# A nanobody against Diacronema lutheri nitrate reductase: design review

The nanobody covered a mixed surface on nitrate reductase from Diacronema lutheri: a hydrophobic patch of tryptophan, proline and aliphatic side chains, bordered by charged residues. Every structure here was computed, and all gains, losses and neutral effects are estimates rather than measurements.

Target sequence, possibly a single domain of the enzyme: MIQLGKANGAARAELARVRDAVEAKLPASGEWADVAVMVNQIECKEPGCAPIETVISLLVIGAPRKAKVFKPVAEVTEADVDAVVLELLRIGAPAS

Starting nanobody: QVQLQESGGGLVQAGGSLRLSCAASGNLFNVILMGWYRQAPGKEREFVAGIFRAGSTIYADSVKGRFTISRDNAKNTVYLQMNSLKPEDTAVYYCAVATLESAESLDVYHYWGQGTQVTVSS

Computed backbone of the complex, before any changes:
């Protein structure tokens, strides 16, 4: 049984790092000044998926928009963040 | 609203280089990505390269290693350095800016330049 939701200082720092990287891609002030970005780790127990995945969410009216990076948050790169932002905002550019 | 002015296109032999410029003006507050698309005759417009407001860059696989996007924030200008040009790079190149118009709906609006012709001869 794996406990989820209890983060140590290092895990909290990596979640914040990824959150900050996503926020840096968005407009810097106005209605964007509040945190609209959530970053969580989840365990995937299905066959064929990564054991730990990172979920990045943007809050919108109704349901948040979500995208997954199939790796633990500590392994999330700037390129992953760029790809997630394109996906969440539905920009028609390929992820690199 | 955003206004875009491209320059730097032209005719060049294969293996040569060109540098495109795109000067942006107007309300740039909501810009999230500036970049370049291209459209060859009979093909759909395709993404070439982009630079995020935070400075990270992304490239289409077909140009990676040959093209470099950069930005001069003081002039609100992006550049596309195109090296090792091939005949298949022949296209109209469009500067594009994606803006995020609402935090609630996450609507993205695209502004486009007029396009500049790049022709690569063998």
């Amino acid at each position: 049984m794996i406990q989820l939701g209890k983060a140590n200082g290092a895990a909290r720092a990596e979640l914040a790092r990824v959150r900050d990287a996503v926020e840096a891609k968005l407009p810097a002030s106005g209605e964007w000044a509040d945190v609209a970005v959530m970053v969580n780790q989840i365990e995937c127990k299905e066959p064929g998926c990564a054991p730990i995945e990172t979920v990045i969410s943007l809050l919108v009216i109704g349901a948040p928009r979500k995208a997954k990076v199939f790796k633990p948050v500590a392994e999330v790169t700037e390129a992953d963040v760029d790809a997630v932002v394109l996906e969440l905002l539905r920009i028609g550019a390929p992820a690199s | 609203q955003v206004q875009l002015q491209e320059s730097g296109g032209g005719l060049v032999q294969a293996g040569g280089s060109l540098r495109l410029s795109c000067a942006a003006s107007g309300n740039l507050f909501n810009v999230i990505l500036m970049g370049w698309y291209r459209q060859a005759p009979g093909k759909e417009r395709e993404f070439v390269a982009g630079i995020f407001r935070a400075g990270s860059t992304i490239y289409a696989d077909s140009v990676k290693g040959r093209f470099t996007i950069s930005r001069d924030n003081a002039k609100n200008t992006v550049y596309l350095q195109m090296n090792s040009l091939k005949p298949e790079d022949t296209a109209v190149y469009y500067c594009a800016v994606a803006t995020l118009e609402s935090a609630e709906s996450l609507d993205v609006y695209h502004y486009w330049g007029q396009g500049t012709q790049v022709t690569v001869s063998s």

Numbering is sequential along each chain and follows no antibody scheme. In the starting model, the binder's CDR2 lay against target K25, D82 and L86, and CDR1 against target P27, S29 and I91. CDR3 stretched from target W32 to the strand residues L58 and R65. A script chose the substitutions, and each variant was built on and compared with the best design so far, called the reference.

## N30F+L100V

Variant N30F+L100V showed a large loss in predicted affinity. Binder L100 had rested on target P27 and W32, which binder N30 only grazed. The variant could not be placed reliably on the target, so its contacts offered no explanation.

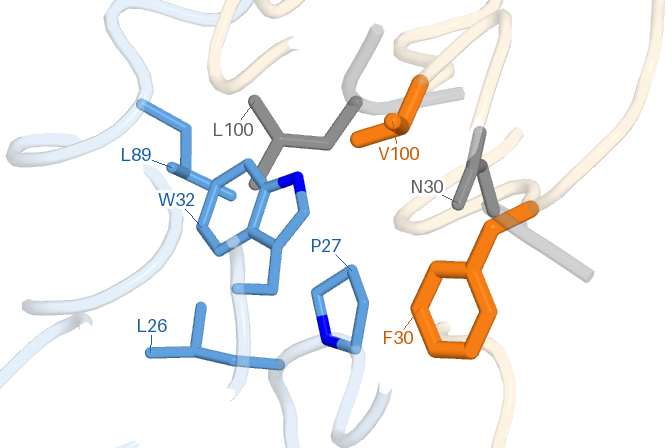
N30F+L100V near target P27, W32 and L89, with old side chains gray, new ones orange and target residues blue. Each close-up shows one of several predicted models, with close polar atoms joined by dashes; the description keeps to bonds found in a majority of the models.

## A54M+L106Q

The A54M+L106Q mutant was expected to bind far less avidly than the reference. Binder A54 had touched target A24, while binder L106 sat among target L58, V60, R65 and L89. No dependable complex emerged. Polar glutamine may have suited that largely hydrophobic site poorly, although methionine's bulk could also have contributed.

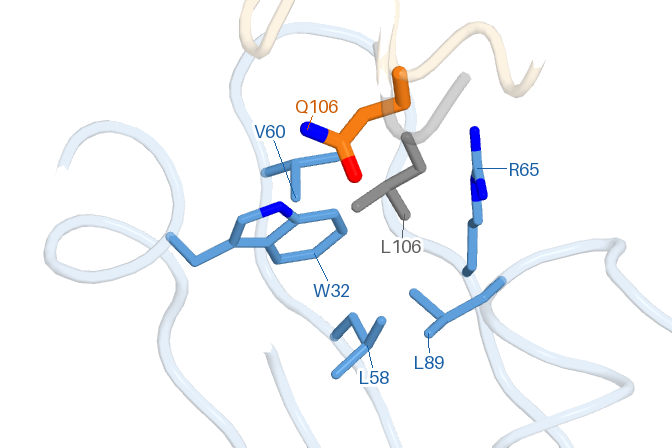
L106Q among target L58, V60, R65 and L89.

## F52G+S105W

The binder carrying F52G+S105W fell far short of the reference in predicted binding. Binder F52 had covered target K25, D82, V85 and L86, and the backbone of binder S105 had hydrogen-bonded to target R65. The new binding geometry was uncertain, but glycine removed a broad contact surface and tryptophan may have crowded CDR3.

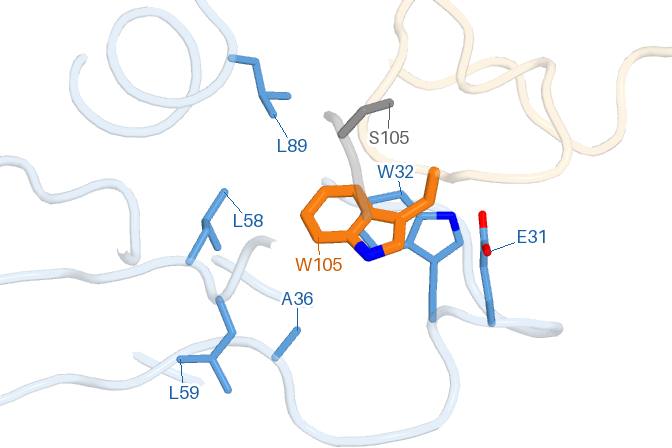
S105W laid onto the earlier design's pose, near target E31, W32 and L58.

## E104G+L106F

With E104G+L106F included, the binder was predicted to underperform the reference. Binder E104 had lain against target I61, sharing a backbone hydrogen bond with it. No convincing arrangement was found for the variant. Glycine may have loosened the loop, or phenylalanine may have fitted less well than leucine beside target L58 and V60.

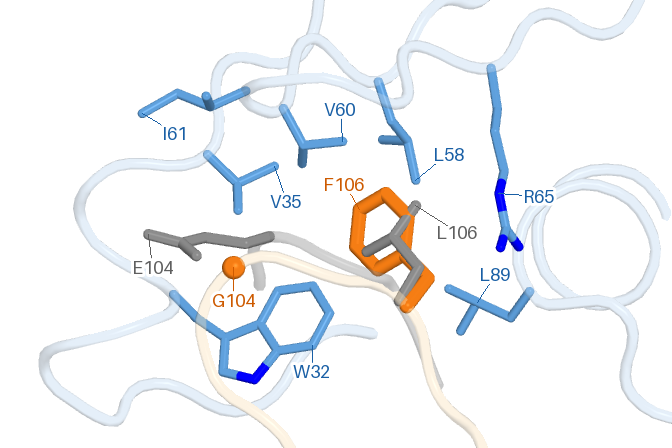
E104G+L106F near target L58, V60, I61 and R65.

## I58M+A103Y

With I58M+A103Y, computed affinity fell sharply. Binder I58 had contacted target L86, and binder A103 had nestled against target E31 and W32. Tyrosine may have been too large for that space, but without a trustworthy model neither substitution could be singled out.

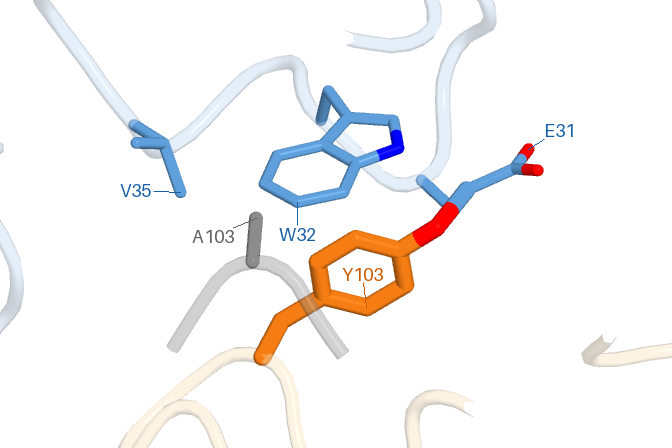
A103Y beside target E31, W32 and V35.

## R53W+S56H

Predicted binding under R53W+S56H was severely impaired. Binder R53 had run along target K25 to P27, hydrogen-bonding to the L26 backbone, and binder S56 had bonded to target K25 and D82. The variant's placement was unresolved. Two aromatic rings plausibly could not reproduce those close polar contacts.

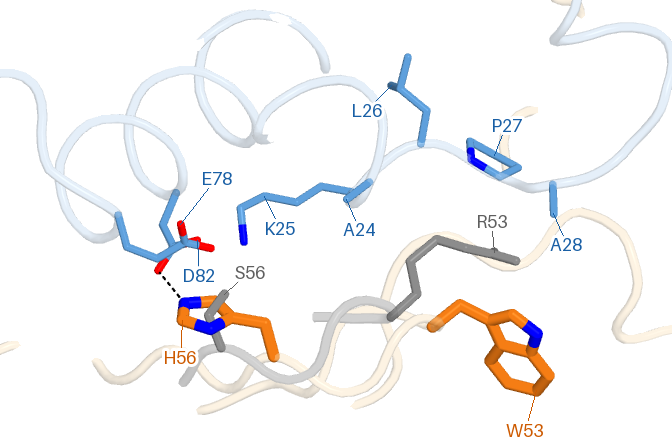
R53W+S56H near target K25, L26, P27 and D82.

## A54D+E101L

Variant A54D+E101L gave a large gain in predicted affinity and became the reference. Binder D54 kept alanine's contact with target A24 and added a salt bridge to target K25, which lost its hydrogen bond from binder S56. The bridge may have outweighed the aspartate's closeness to acidic target E78.

Binder position 101 only brushed target E31 before and after, though removing a negative charge there could also have helped.

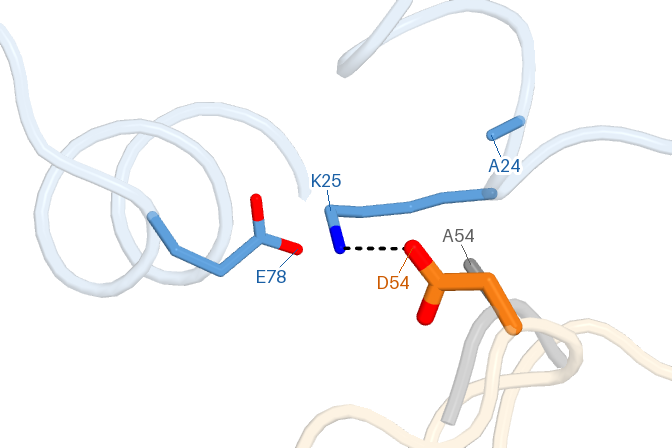
A54D beside target A24, K25 and E78.

## L101S+S102A

The L101S+S102A mutant was expected to bind much as the reference did, and was not kept. Both binder positions stayed at the fringe of the target's E31 and W32 region, and binder E104 came near the like-charged target E31. The leucine at 101 apparently supplied little useful packing.

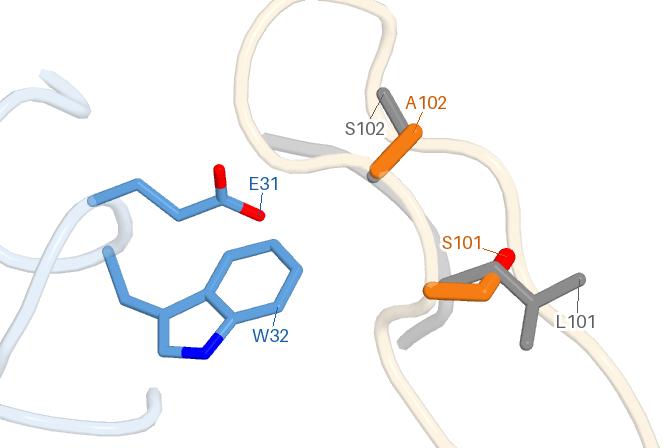
L101S+S102A beside target E31 and W32.

## S105D+L106E

Carrying S105D+L106E, the binder greatly underperformed the reference in modelled binding. Binder L106 had been surrounded by target W32, L58, V60, R65 and L89, and the variant had no reliable bound position. Despite the nearby positive charge of target R65, burying a carboxylate in this greasy site was probably costly.

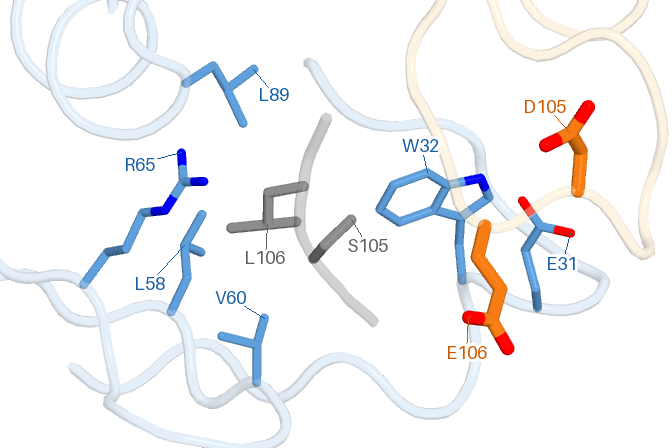
S105D+L106E laid onto the earlier design's pose, near target W32, L58, V60 and R65.

## L100V+E104V

With L100V+E104V included, the binder was predicted to outbind the reference, and both substitutions were carried forward. Binder V100 kept target W32 and L89 but let go of P27, while binder V104 only skimmed target E31, V60 and I61. Elsewhere, binder F29 gained contact with target P27, binder N30 hydrogen-bonded to target W32, and binder D54 settled against target K25.

The shorter residue at 100 may have made room for CDR1, and losing the glutamate may have eased repulsion from target E31.

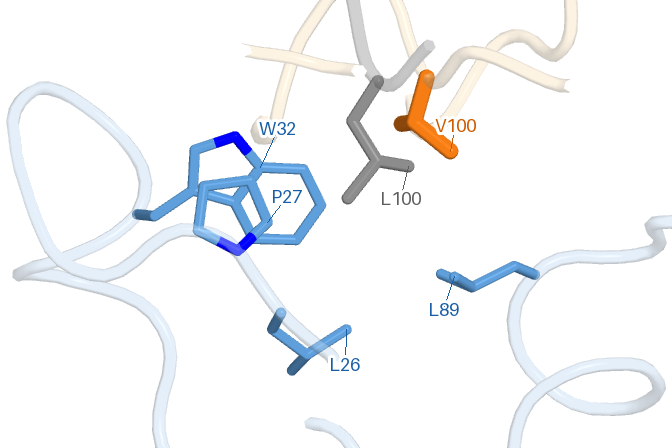
L100V near target P27, W32 and L89.

## F29S+D54S

With F29S+D54S, predicted affinity dropped steeply. Binder F29 had covered target P27 and W32, whereas serine scarcely reached P27. At binder position 54, the salt bridge to target K25 became a hydrogen bond. Either the uncovered hydrophobic surface or the lost charge could account for the drop, which new hydrogen bonds from binder R53 and S56 did not offset.

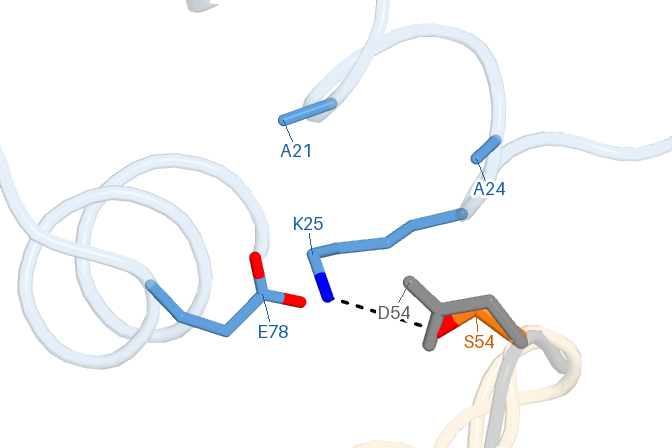
D54S beside target A24, K25 and E78.

## I32F+F52L

Computed binding under I32F+F52L was much weaker. Binder I32 had fitted against target P27, L89 and I91, and binder F52 against target K25, D82, V85 and L86. No credible complex was obtained. Both replacements were hydrophobic, suggesting that shape mattered at one or both sites.

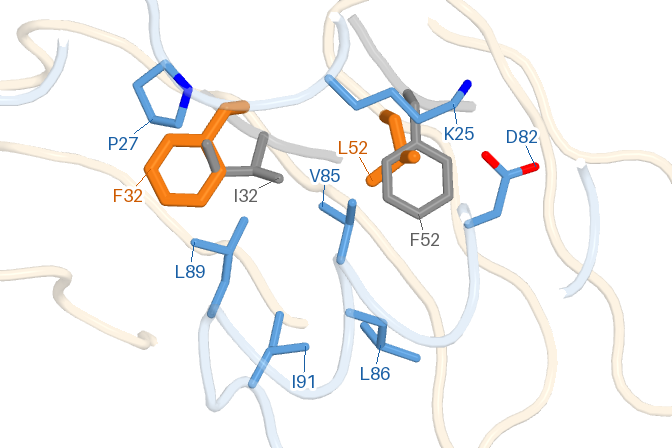
I32F+F52L near target P27, V85, L86, L89 and I91.

## N30L+F52H

Variant N30L+F52H suffered a large loss in predicted affinity. Leucine lacked the amide of binder N30, a hydrogen-bond partner of target W32, and histidine offered a smaller, more polar ring to target V85 and L86. Either could have hurt, and the bound structure was too uncertain to tell.

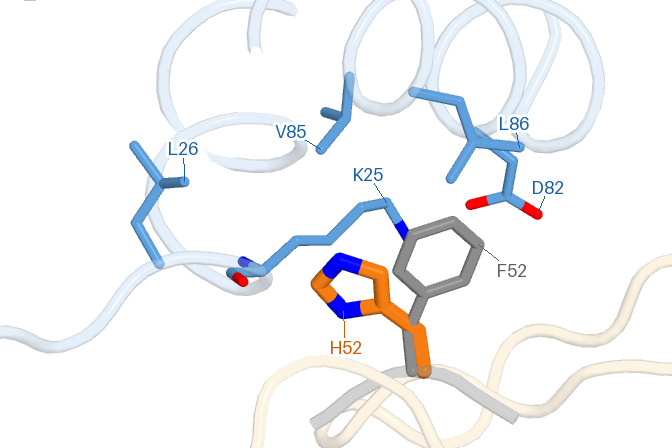
F52H laid onto the earlier design's pose, near target K25, D82, V85 and L86.

## F29S+N30F

The F29S+N30F mutant was expected to bind more avidly than the reference, and replaced it. The aromatic ring moved one place along CDR1: binder F30 now covered target P27, S29 and W32, while the new serine made only glancing contact.

Backbone hydrogen bonds formed from binder V100 to target W32 and from binder V104 to target E31, and binder R53 bonded to the target L26 backbone. Some packing on target L89 was lost. N30F had fared badly while binder F29 was present, so this patch may have had room for only one ring, though other positions also differed.

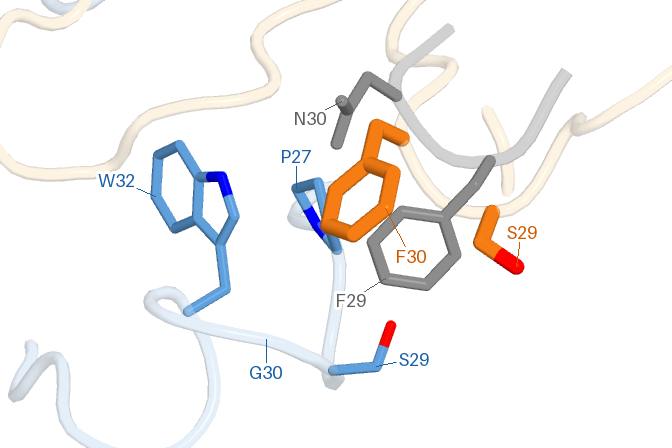
F29S+N30F near target P27, S29 and W32.

## L33I+S56A

The binder carrying L33I+S56A roughly matched the reference in predicted binding and was not adopted. Binder position 33 remained marginal, near target L86. Alanine at 56 gave up contact with target E78 and a hydrogen bond to target D82, suggesting that the serine hydroxyl was dispensable.

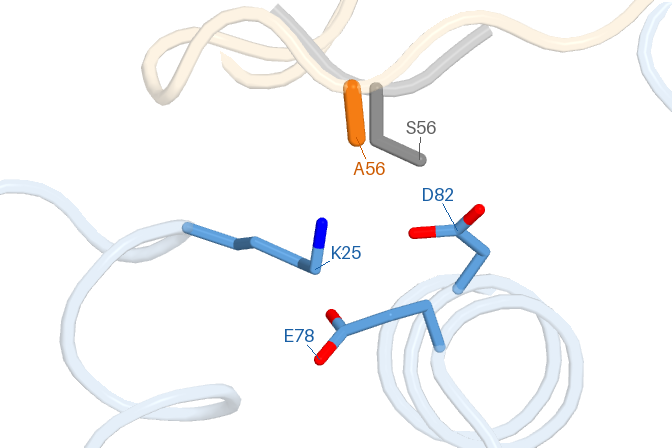
S56A beside target K25, E78 and D82.

## F30I+D54N

With F30I+D54N included, the binder was predicted to trail the reference by a wide margin. Binder I30 made no lasting target contact, and binder N54 offered target K25 a hydrogen bond in place of the salt bridge. The backbone bonds from binder V100 and V104 also disappeared. As with F29S+D54S, ring and charge were lost together, so their shares could not be separated.

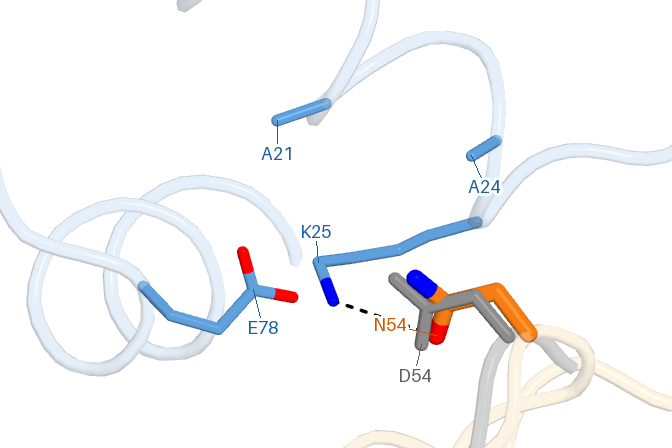
D54N beside target A24, K25 and E78.

## S102K+L106F

With S102K+L106F, modelled affinity fell a long way. Binder S102 had hydrogen-bonded to target E31, whereas lysine lay against it without a salt bridge. Binder F106 kept all of leucine's partners and added target L89. The contacts did not explain so large a loss, although both variants containing L106F fared worse.

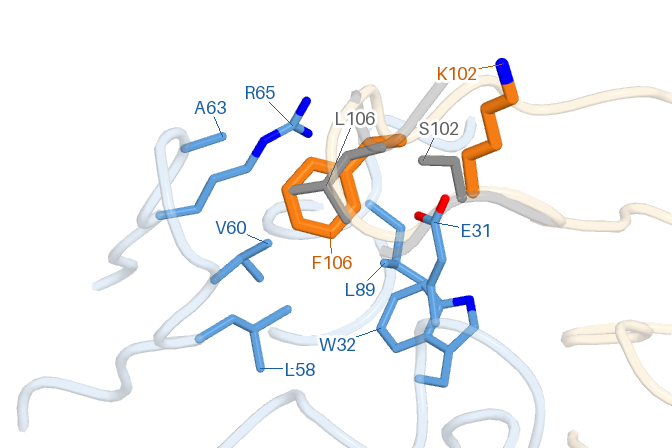
S102K+L106F near target E31, W32, L58, V60 and L89.

## I32V+L101M

Predicted binding under I32V+L101M was essentially preserved, and the reference stayed in place. Binder V32 still reached target P27, L89 and I91, so a slightly smaller branched side chain seemed sufficient. Binder M101, like leucine, only grazed target E31 and W32.

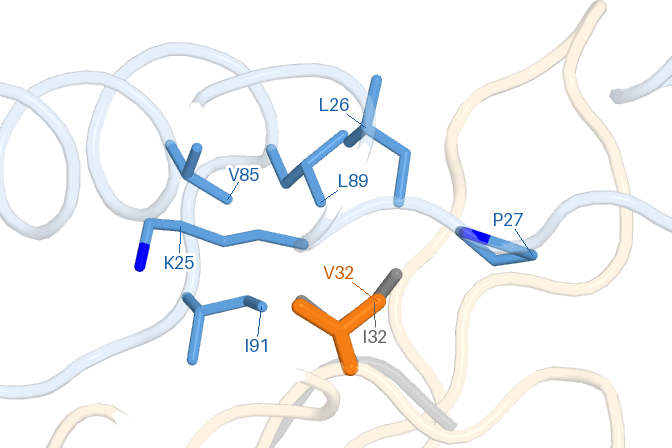
I32V among target P27, L89 and I91.

## R53Y+S56T

Variant R53Y+S56T showed a large loss in computed affinity. Binder Y53 lacked arginine's hydrogen bond to the target L26 backbone and hardly engaged that stretch. Binder T56 bonded to target K25 instead of D82, and binder D54 lost its packing on that lysine. Since alanine had been tolerated at 56, losing the arginine seemed the likelier cause, though threonine's bulk may have contributed.

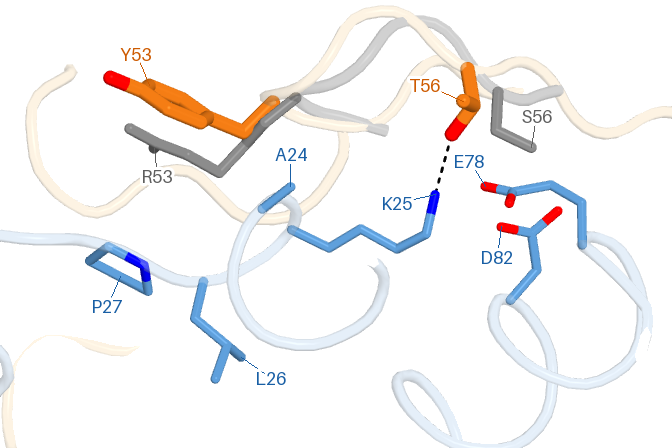
R53Y+S56T near target K25, L26, E78 and D82.

## F29S+N30F+A54D+L100V+E101L+E104V

The best design overall combined A54D+E101L, L100V+E104V and F29S+N30F. It was predicted to bind far better than the starting nanobody, with a confidently modelled interface.

Final sequence: QVQLQESGGGLVQAGGSLRLSCAASGNLSFVILMGWYRQAPGKEREFVAGIFRDGSTIYADSVKGRFTISRDNAKNTVYLQMNSLKPEDTAVYYCAVATVLSAVSLDVYHYWGQGTQVTVSS

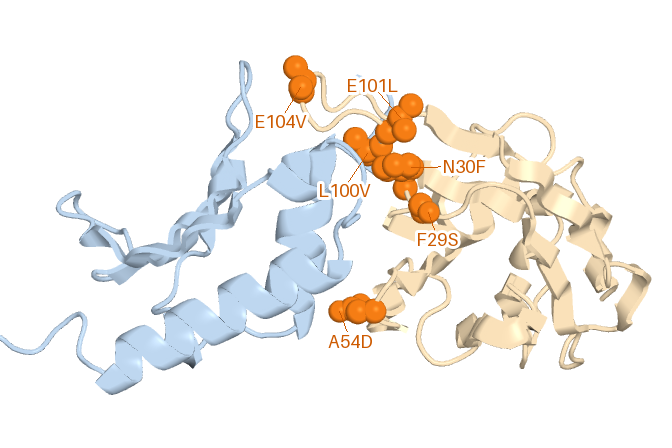
The final complex, with the target pale blue, the binder pale orange and side chains that differ from the start as orange spheres.

## What this target wants from a binder

The predictions favored well-fitted hydrophobic side chains at the center of the interface. These were a single CDR1 phenylalanine, best at binder position 30, over target P27 and W32; binder F52 against target V85 and L86; and binder L106 beside target W32, L58 and V60. Isoleucine or valine served at binder position 32, facing target L89 and I91.

At the rim, they favored an acidic residue at binder position 54 for target K25, binder R53 for the target L26 backbone, and a small residue at 56. Along target E31 and W32, the preferred CDR3 stretch was uncharged, with compact V100, A103 and V104 bonding through their backbones. Binder position 101 accepted several neutral residues.

The predictions disfavored polar or aromatic replacements for binder L106, smaller residues at 52, aromatics at 53, bulky residues at 103 or 105, and losing the CDR1 ring together with the charge at 54. Every variant changed two residues, so these single-position preferences remain inferences.